The target is a cation transporter from Anaerolineales, possibly a single domain of it: MVDIVLNLESLQKPANATHLAQALKQVSGVTAVHIDPITLQTAVAYDPQKADTFTLVTAAQDNDYRVLTESVTLFVGGMSCASCAFHVETALTDVPGVVAADVDLQTGETAVTITDNEIGLNTLFEAIEEAGYYPSGLVFHQTIIDR

The starting design is a 94-residue minibinder: STLRLVMWRLKEGGYLQLVPEDEPPEPPPPGAKGPFPSPEELDRAMDVVENGRRFFPEILDVLEEAIRKLAEQGKISEEEAEERLERIERMRRR

Predicted complex (target, then binder):
């Protein structure tokens, strides 16, 4: 049993939280849904053998919600081949709240797309370390103007 | 030109740097100590994090360490450090 928090924005006004909750509960493996009526943060409990973050994101999008995501780039050492990249990507996407992970073998940069604002950076680092690789840093994808 | 915020892991905390968007980030040299070389870079990094929609709490921990180290080094006053630490606490609560 795994819990994640989806950060959603309704494309319809007014938002229909009851309809979204029922739609999410119909996803195989989902056992509980709670939607904050003010922020629309959506907590979902599910069986990870039957559902994953991508499944839940897809269900929300199919019901006219925009899923708010953030991208972070991690630097990962110890990768020498395509199978290494696949292992790192898989280790990251197995983390609840991670939607996608894309490794660039030439630079060691790994783009990670996340939706759950409760994910700690150390959780991502631990997943990479458990797969046998060396997370060394990150790039925060916001820019400022140089003076 | 535009800058990216980069955080590197060190054995003794994090290291933050602002890197031009079109340049590859380079890790700090061995033995480098974090987190920041200047109060201006700290304030720019805090602006980046505060204006972001989501951020990792671990980045806030590194920013707090940077604030305390700059105050310890006399590069900002204790009052200036306290103001910035309160700003960090506001970020944690949102």
């Amino acid at each position: 049993m795994v819990d994640i928090v989806l950060n959603l924005e309704s494309l319809q006004k007014p938002a229909n939280a009851t309809h979204l909750a029922q739609a999410l509960k119909q996803v195989s493996g989902v056992t509980a849904v709670h939607i904050d009526p003010i922020t629309l943060q959506t907590a979902v409990a599910y069986d990870p053998q039957k559902a994953d973050t991508f499944t839940l994101v897809t269900a929300a999008q199919d019901n006219d919600y925009r899923v708010l995501t953030e991208s972070v780039t991690l630097f990962v050492g110890g990768m020498s081949c395509a199978s290494c990249a696949f292992h790192v990507e898989t280790a990251l996407t197995d983390v609840p709240g991670v939607v996608a992970a894309d490794v660039d073998l030439q630079t060691g940069e790994t783009a990670v797309t996340i939706t759950d604002n409760e994910i700690g950076l150390n959780t991502l680092f631990e997943a990479i370390e458990e797969a046998g690789y060396y997370p060394s840093g990150l790039v925060f994808h916001q820019t400022i103007i140089d003076r | 030109s535009t800058l990216r915020l980069v955080m590197w892991r060190l054995k003794e905390g994090g290291y933050l740097q602002l890197v031009p968007e079109d340049e590859p980030p380079e890790p700090p040299p061995p033995g480098a100590k974090g987190p920041f070389p200047s109060p201006e870079e700290l304030d720019r990094a805090m602006d980046v994090v505060e204006n972001g929609r989501r951020f990792f709490p671990e980045i806030l921990d590194v920013l707090e360490e940077a604030i305390r180290k700059l105050a310890e080094q006399g590069k900002i006053s204790e009052e200036e450090a306290e103001e910035r630490l309160e700003r960090i606490e506001r970020m944690r609560r949102r």

The site centers on the target's strand from P135 to F140 and the tail that follows. The binder's first strand pairs with this stretch through backbone hydrogen bonds, while binder R9 forms a salt bridge with target E129. The binder's first helix meets the tail, and its next loop and helix reach target E70, N117 and L121. All structures and effects on binding described here are computed, not measured.

The first design changes M to Y at position 7, in the binder's pairing strand, where methionine rests against target L138. Predicted affinity shows a gain, and this becomes the running best. Tyrosine keeps the packing and backbone hydrogen bond with L138 and also reaches target L121. Its larger ring probably helps by spanning hydrophobic surface between the target's strand and helix.

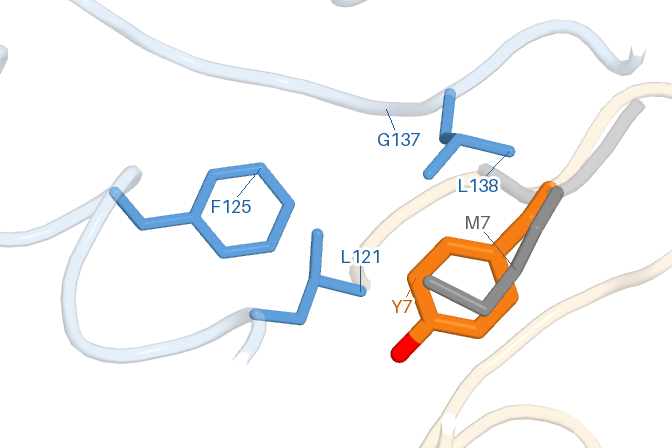
M to Y at position 7 near target L121, F125 and L138, with the old side chain gray, the new one orange and target residues blue. Only one of the repeated predictions is pictured each time, with dashes for its possible hydrogen bonds; only those that persist from model to model count as bonds in the text.

The next design substitutes L to S at position 3, R to K at 44 and R to L at 53. Binder L3 and R44 both touch target I144 and D146, while R53 meets target E70 and pairs with D116. Predicted affinity is about retained, and the running best stands. Serine hydrogen-bonds to D146, lysine preserves the salt bridge to it, and leucine keeps only the E70 contact. The charge pair with D116 appears dispensable here.

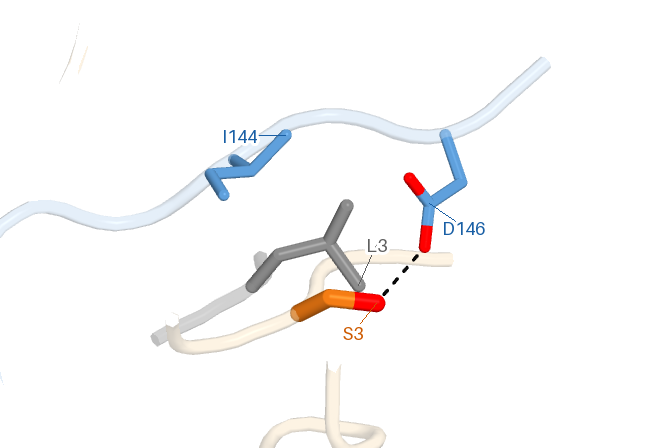
L to S at position 3, beside target I144 and D146.

Another design combines Y to T at position 7, W to Y at 8 and R to K at 53. The outgoing residues touch target L121 and L138, F75 and S136, and E70 and D116, respectively. The short version: likely much worse binding. Binder Y8 keeps its predecessor's partners, but T7 holds only the backbone bond and K53 loses the salt bridge. Since the previous design tolerates losing that bridge, reduced packing at position 7 is a plausible cause.

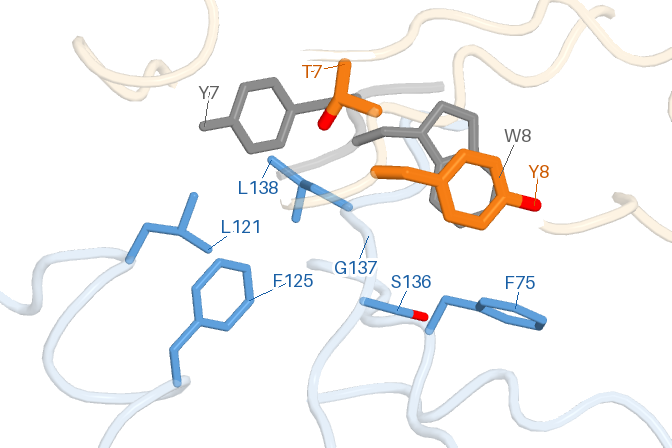
Y to T at position 7 and W to Y at 8, near target F75, L121, S136 and L138.

Next come G to Y at position 14, G to L at 52 and R to I at 54. Binder G14, in the second strand, has no stable partner. In the loop, G52 grazes target Q142 and R54 hydrogen-bonds with target E70, N117 and I119. The predicted effect on binding is an improvement, and all three carry forward. Leucine lies against target F140 and Q142, and isoleucine against E70, I114, T115 and N117, while tyrosine makes no lasting contact in this model. Hydrophobic packing by the loop may explain the gain, though no substitution is isolated.

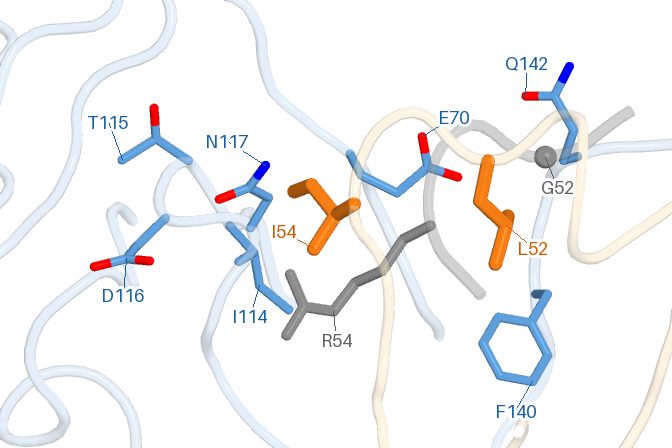
R to I at position 54 and G to L at 52, near target E70, I114, N117, F140 and Q142.

The following design changes L to P at position 16, E to F at 50 and N to K at 51. Only N51, in the binder's first helix, reaches the target, brushing Q142. With these substitutions, modelled binding is enhanced, and the design becomes the running best. Lysine lies along Q142 and hydrogen-bonds to the backbone of target T143, while the other two stay out of steady contact. Lysine's longer reach may contribute, as may indirect effects of its companions.

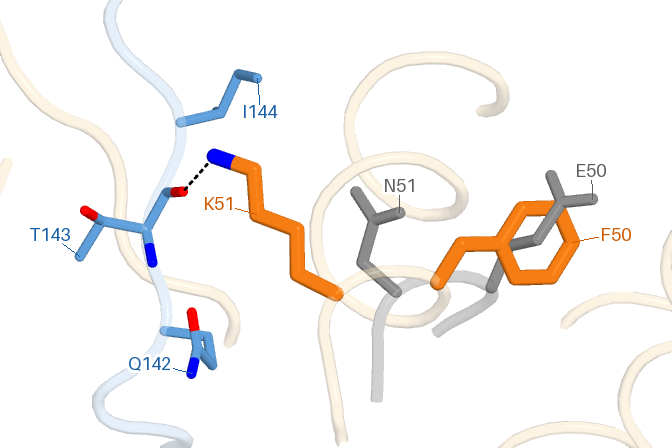
N to K at position 51 and E to F at 50, with target Q142, T143 and I144.

P to K at position 37, P to D at 57 and I to L at 76 are tried together. Binder P57, in the second helix, skims target N117 and I119, and the other two sit in loops without stable target partners. There is reason to expect stronger binding, and all three are kept. None of the new residues holds a steady contact with the target, so the contacts do not explain this gain.

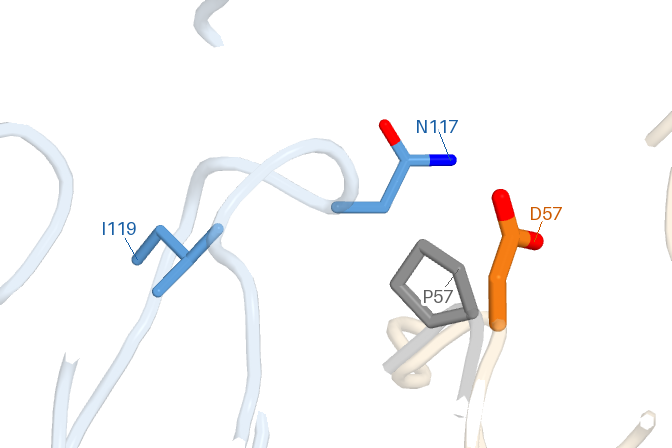
P to D at position 57, with target N117 and I119.

The next design makes S to I at position 1, R to Q at 9 and Y to F at 14. Binder S1 bonds to the backbone of target D146, and R9 engages target F125, E129, P135 and S136. Binder Y14 now touches target L121 and F125 and hydrogen-bonds to N122. Predicted affinity shows a large loss. Position 1 keeps its backbone bond, but glutamine gives up the links to E129 and P135, and phenylalanine lacks the hydroxyl for N122. These polar losses probably matter, along with lost strand pairing at target F140.

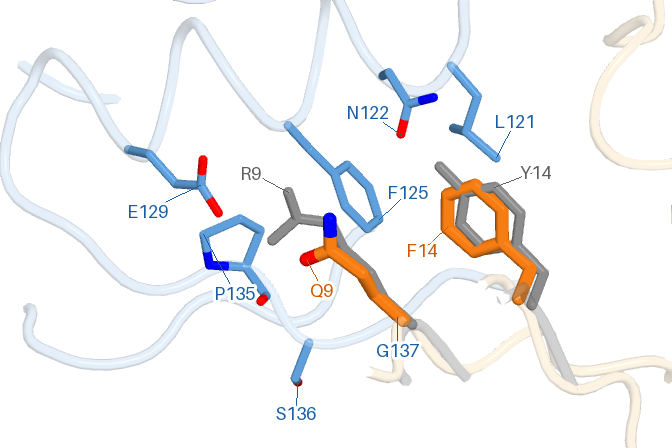
R to Q at position 9 and Y to F at 14, near target N122, F125, E129 and P135.

Another design takes L to F at position 5, K to E at 51 and L to M at 52. Binder L5 pairs with target F140, K51 holds target Q142 and T143, and L52 touches target E70, F140 and Q142. Predicted affinity is diminished versus the running best. Phenylalanine preserves the F140 contacts, but glutamate only grazes target I144 and methionine loses E70. A looser hold by the binder's helix and loop is the likely reason.

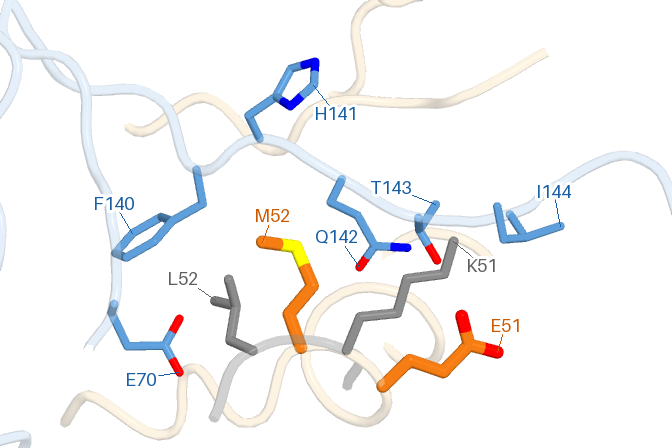
L to M at position 52 and K to E at 51, near target E70, F140, Q142 and T143.

I to F at position 54 comes with F to Y at 56 and I to V at 59. Binder I54 sits among target T69, E70, I114, T115 and N117, F56 among target I114, I119, L121 and L124, and I59 against target F140. In short, binding is likely unchanged, and the running best stays. Phenylalanine adds target L68 and valine adds L121, while tyrosine touches only I114 and N117. Packing gained and lost may roughly cancel.

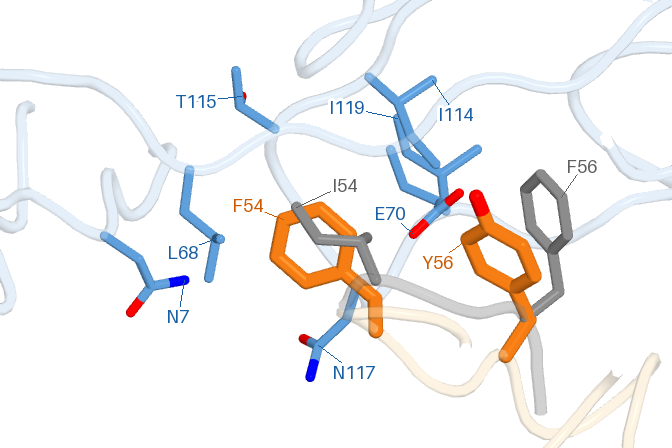
I to F at position 54 and F to Y at 56, near target L68, E70, I114 and N117.

Then come Y to Q at position 14, V to N at 48 and F to H at 55. The tyrosine contacts target L121, N122 and F125, the valine meets Q142 and I144, and the phenylalanine brushes N117. Judged against the running best, the predicted effect is a large reduction in binding. No reliable bound arrangement emerges, so new contacts cannot be read. Making these side chains more polar may cost packing at the interface or within the binder.

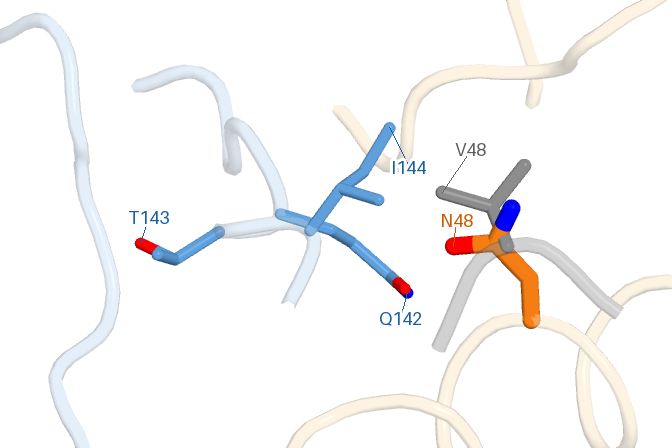
V to N at position 48, with target Q142, T143 and I144.

Within the pairing strand, a design changes L to V at position 5, Y to K at 7 and W to F at 8. Between them, the old side chains cover target F140, L138 and F75. Following these substitutions, predicted binding is sharply reduced. The complex is too uncertain to assign contacts, but smaller side chains and a new charge would plausibly suit this hydrophobic surface poorly.

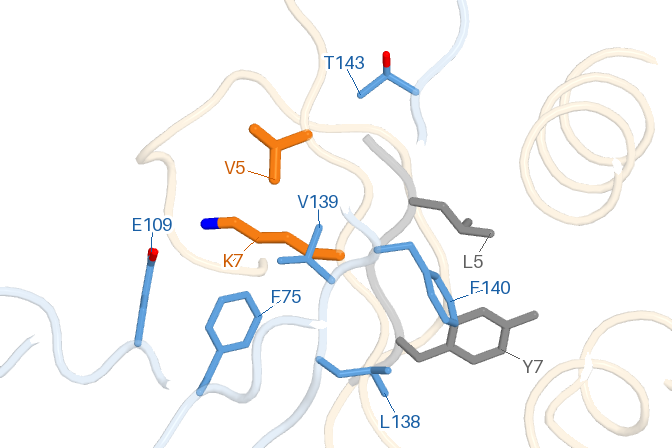
Y to K at position 7 and L to V at 5, laid onto the earlier design's pose near target F75, L138 and F140.

The next design has P to E at position 25, L to F at 52 and F to E at 55, all in loops. The proline touches target F75, the leucine meets target E70, F140 and Q142, and the phenylalanine skims N117. Binding is expected to be much weaker. The binder shifts, its F52 meets target Q142 and I144, and its K51 loses hold of the tail. The glutamates keep their predecessors' contacts, yet either their charge or the bulkier ring could drive the shift.

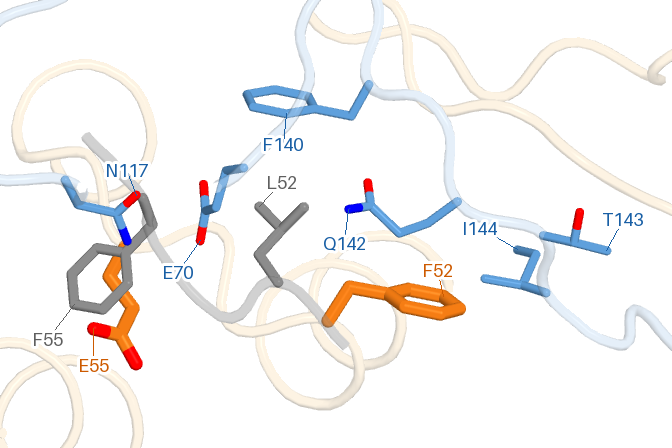
L to F at position 52 and F to E at 55, near target E70, N117, Q142 and I144.

V to F at position 6 is joined by R to N at 9 and K to D at 51. Binder V6 touches target F75 and V139, R9 pairs with target E129, and K51 engages target Q142 and T143. The result is a large loss of predicted affinity. Phenylalanine keeps the same partners, and asparagine keeps everything except the salt bridge, while aspartate only grazes Q142. Losing both the bridge and the T143 hydrogen bond is a plausible cause.

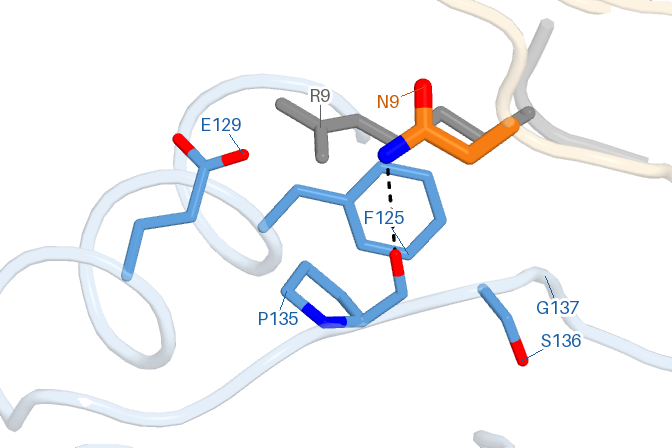
R to N at position 9, near target F125, E129, P135 and S136.

Another design substitutes L to R at position 3, R to Y at 9 and L to Y at 52. The old residues contact, respectively, target I144 and D146, the patch around E129, and target E70, F140 and Q142. Predicted affinity is greatly diminished. The binder cannot be placed with confidence, so the cause is uncertain, although tyrosine cannot supply arginine's charge opposite E129.

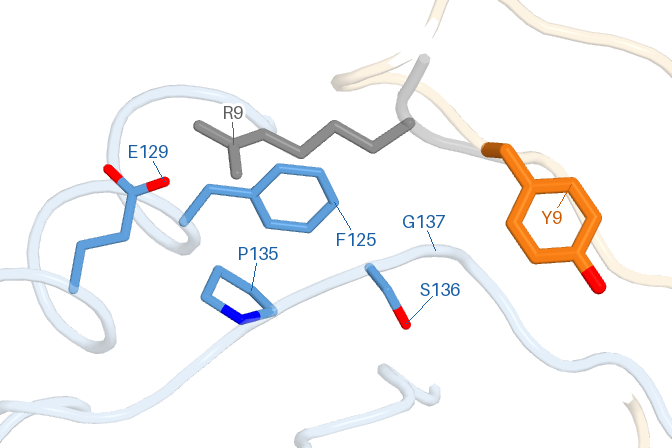
R to Y at position 9, with target F125, E129 and S136.

L to Y at position 52 returns, with I to L at 54 and F to V at 55. In the running best these loop residues span the target from F140 and Q142 across E70 to I114 and N117. The short version: likely no change in binding, so the running best stands. Tyrosine keeps the packing and adds hydrogen bonds to the backbone of target H141 and Q142. Leucine trades target I114 for L68, and valine has no stable partner. The loop seems to accept several hydrophobic shapes, and tyrosine at 52 now looks less likely to explain the previous loss.

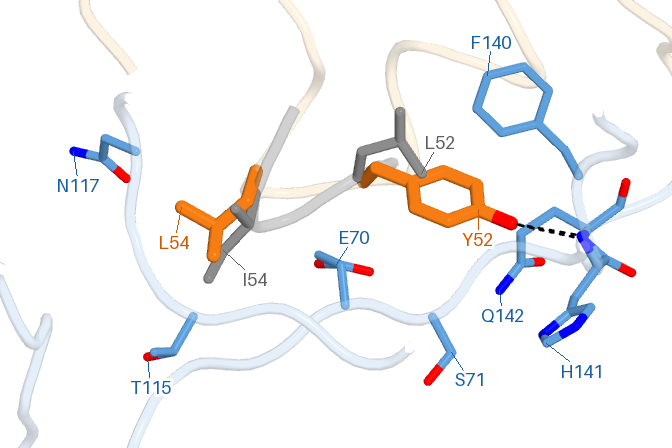
I to L at position 54 and L to Y at 52, near target E70, N117, H141 and Q142.

The following design combines L to R at position 3, R to N at 9 and Y to F at 14. Binder L3 lies against the target's tail, R9 pairs with target E129, and Y14 hydrogen-bonds to target N122. The computed effect on binding is a large reduction. No dependable pose results, but the new side chains can make neither that salt bridge nor that hydrogen bond, which may account for it.

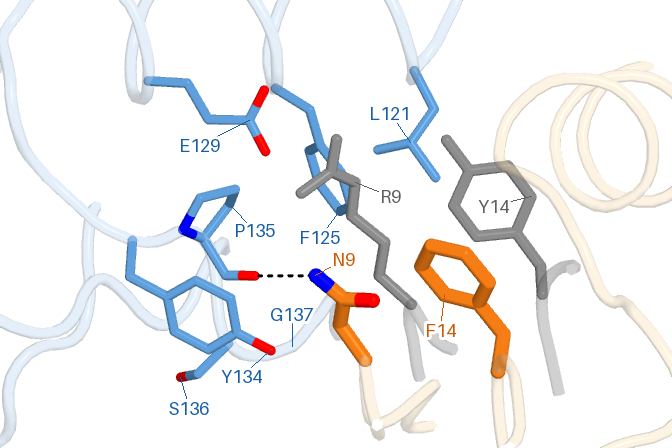
R to N at position 9 and Y to F at 14, with target L121, F125 and E129.

Next are V to I at position 6, R to G at 44 and I to R at 54. The valine touches target F75 and V139, the arginine holds target I144 to D146, and the isoleucine sits between target E70 and N117. After these substitutions, modelled binding is greatly reduced. Position 6 keeps its partners, but glycine scarcely reaches I144 and the new arginine touches only N117. The binder shifts and loses backbone pairing with the tail, suggesting that helix and loop contacts help keep its strand seated.

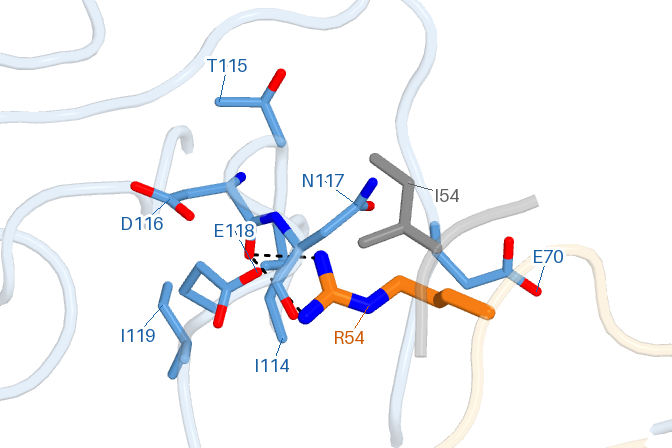
I to R at position 54, near target E70, I114, T115 and N117.

A further design changes L to F at position 5, R to T at 9 and E to H at 58. Binder L5 pairs with target F140, R9 engages the patch around target E129, and E58 hydrogen-bonds to the backbone of target L121. There is reason to expect far weaker binding. In a shifted pose, phenylalanine still holds F140, but threonine keeps only its backbone bond to target S136, and histidine touches L121 without the hydrogen bond. Both polar losses may contribute.

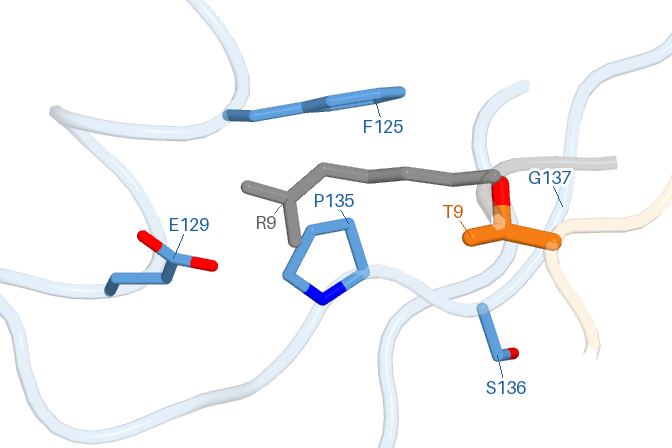
R to T at position 9, near target F125, E129 and S136.

The best design overall is the sixth, with a confidently modelled interface and far better predicted binding than the start. It carries Y7, Y14, P16, K37, F50, K51, L52, I54, D57 and L76: STLRLVYWRLKEGYYPQLVPEDEPPEPPPPGAKGPFKSPEELDRAMDVVFKLRIFFDEILDVLEEAIRKLAEQGKLSEEEAEERLERIERMRRR

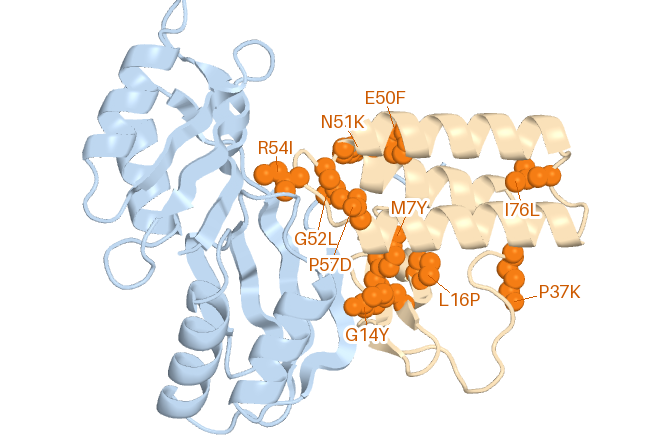
The whole final complex, with the target pale blue, the binder pale orange and side chains that differ from the start as orange spheres.

The predictions favor a binder strand that pairs along target S136 to D146 and covers the adjacent hydrophobic surface. Tyrosine at binder position 7 is the only substitution shown to help on its own. Arginine at 9 suits the site, with length to lie against target F125 and charge for E129. Every design replacing it fares far worse, though always with other substitutions present.

Around the strand, the favored binder has tyrosine at 14 for target L121, N122 and F125, and arginine at 44, valine at 48 and lysine at 51 along the tail. Its loop offers hydrophobic side chains at 52, 54 and 56, with some freedom of shape, and glutamate at 58 meets the backbone of target L121. Judging from combined substitutions, the predictions disfavor small or charged residues at 7, acidic residues at 51, glycine at 44 and a return to arginine at 54.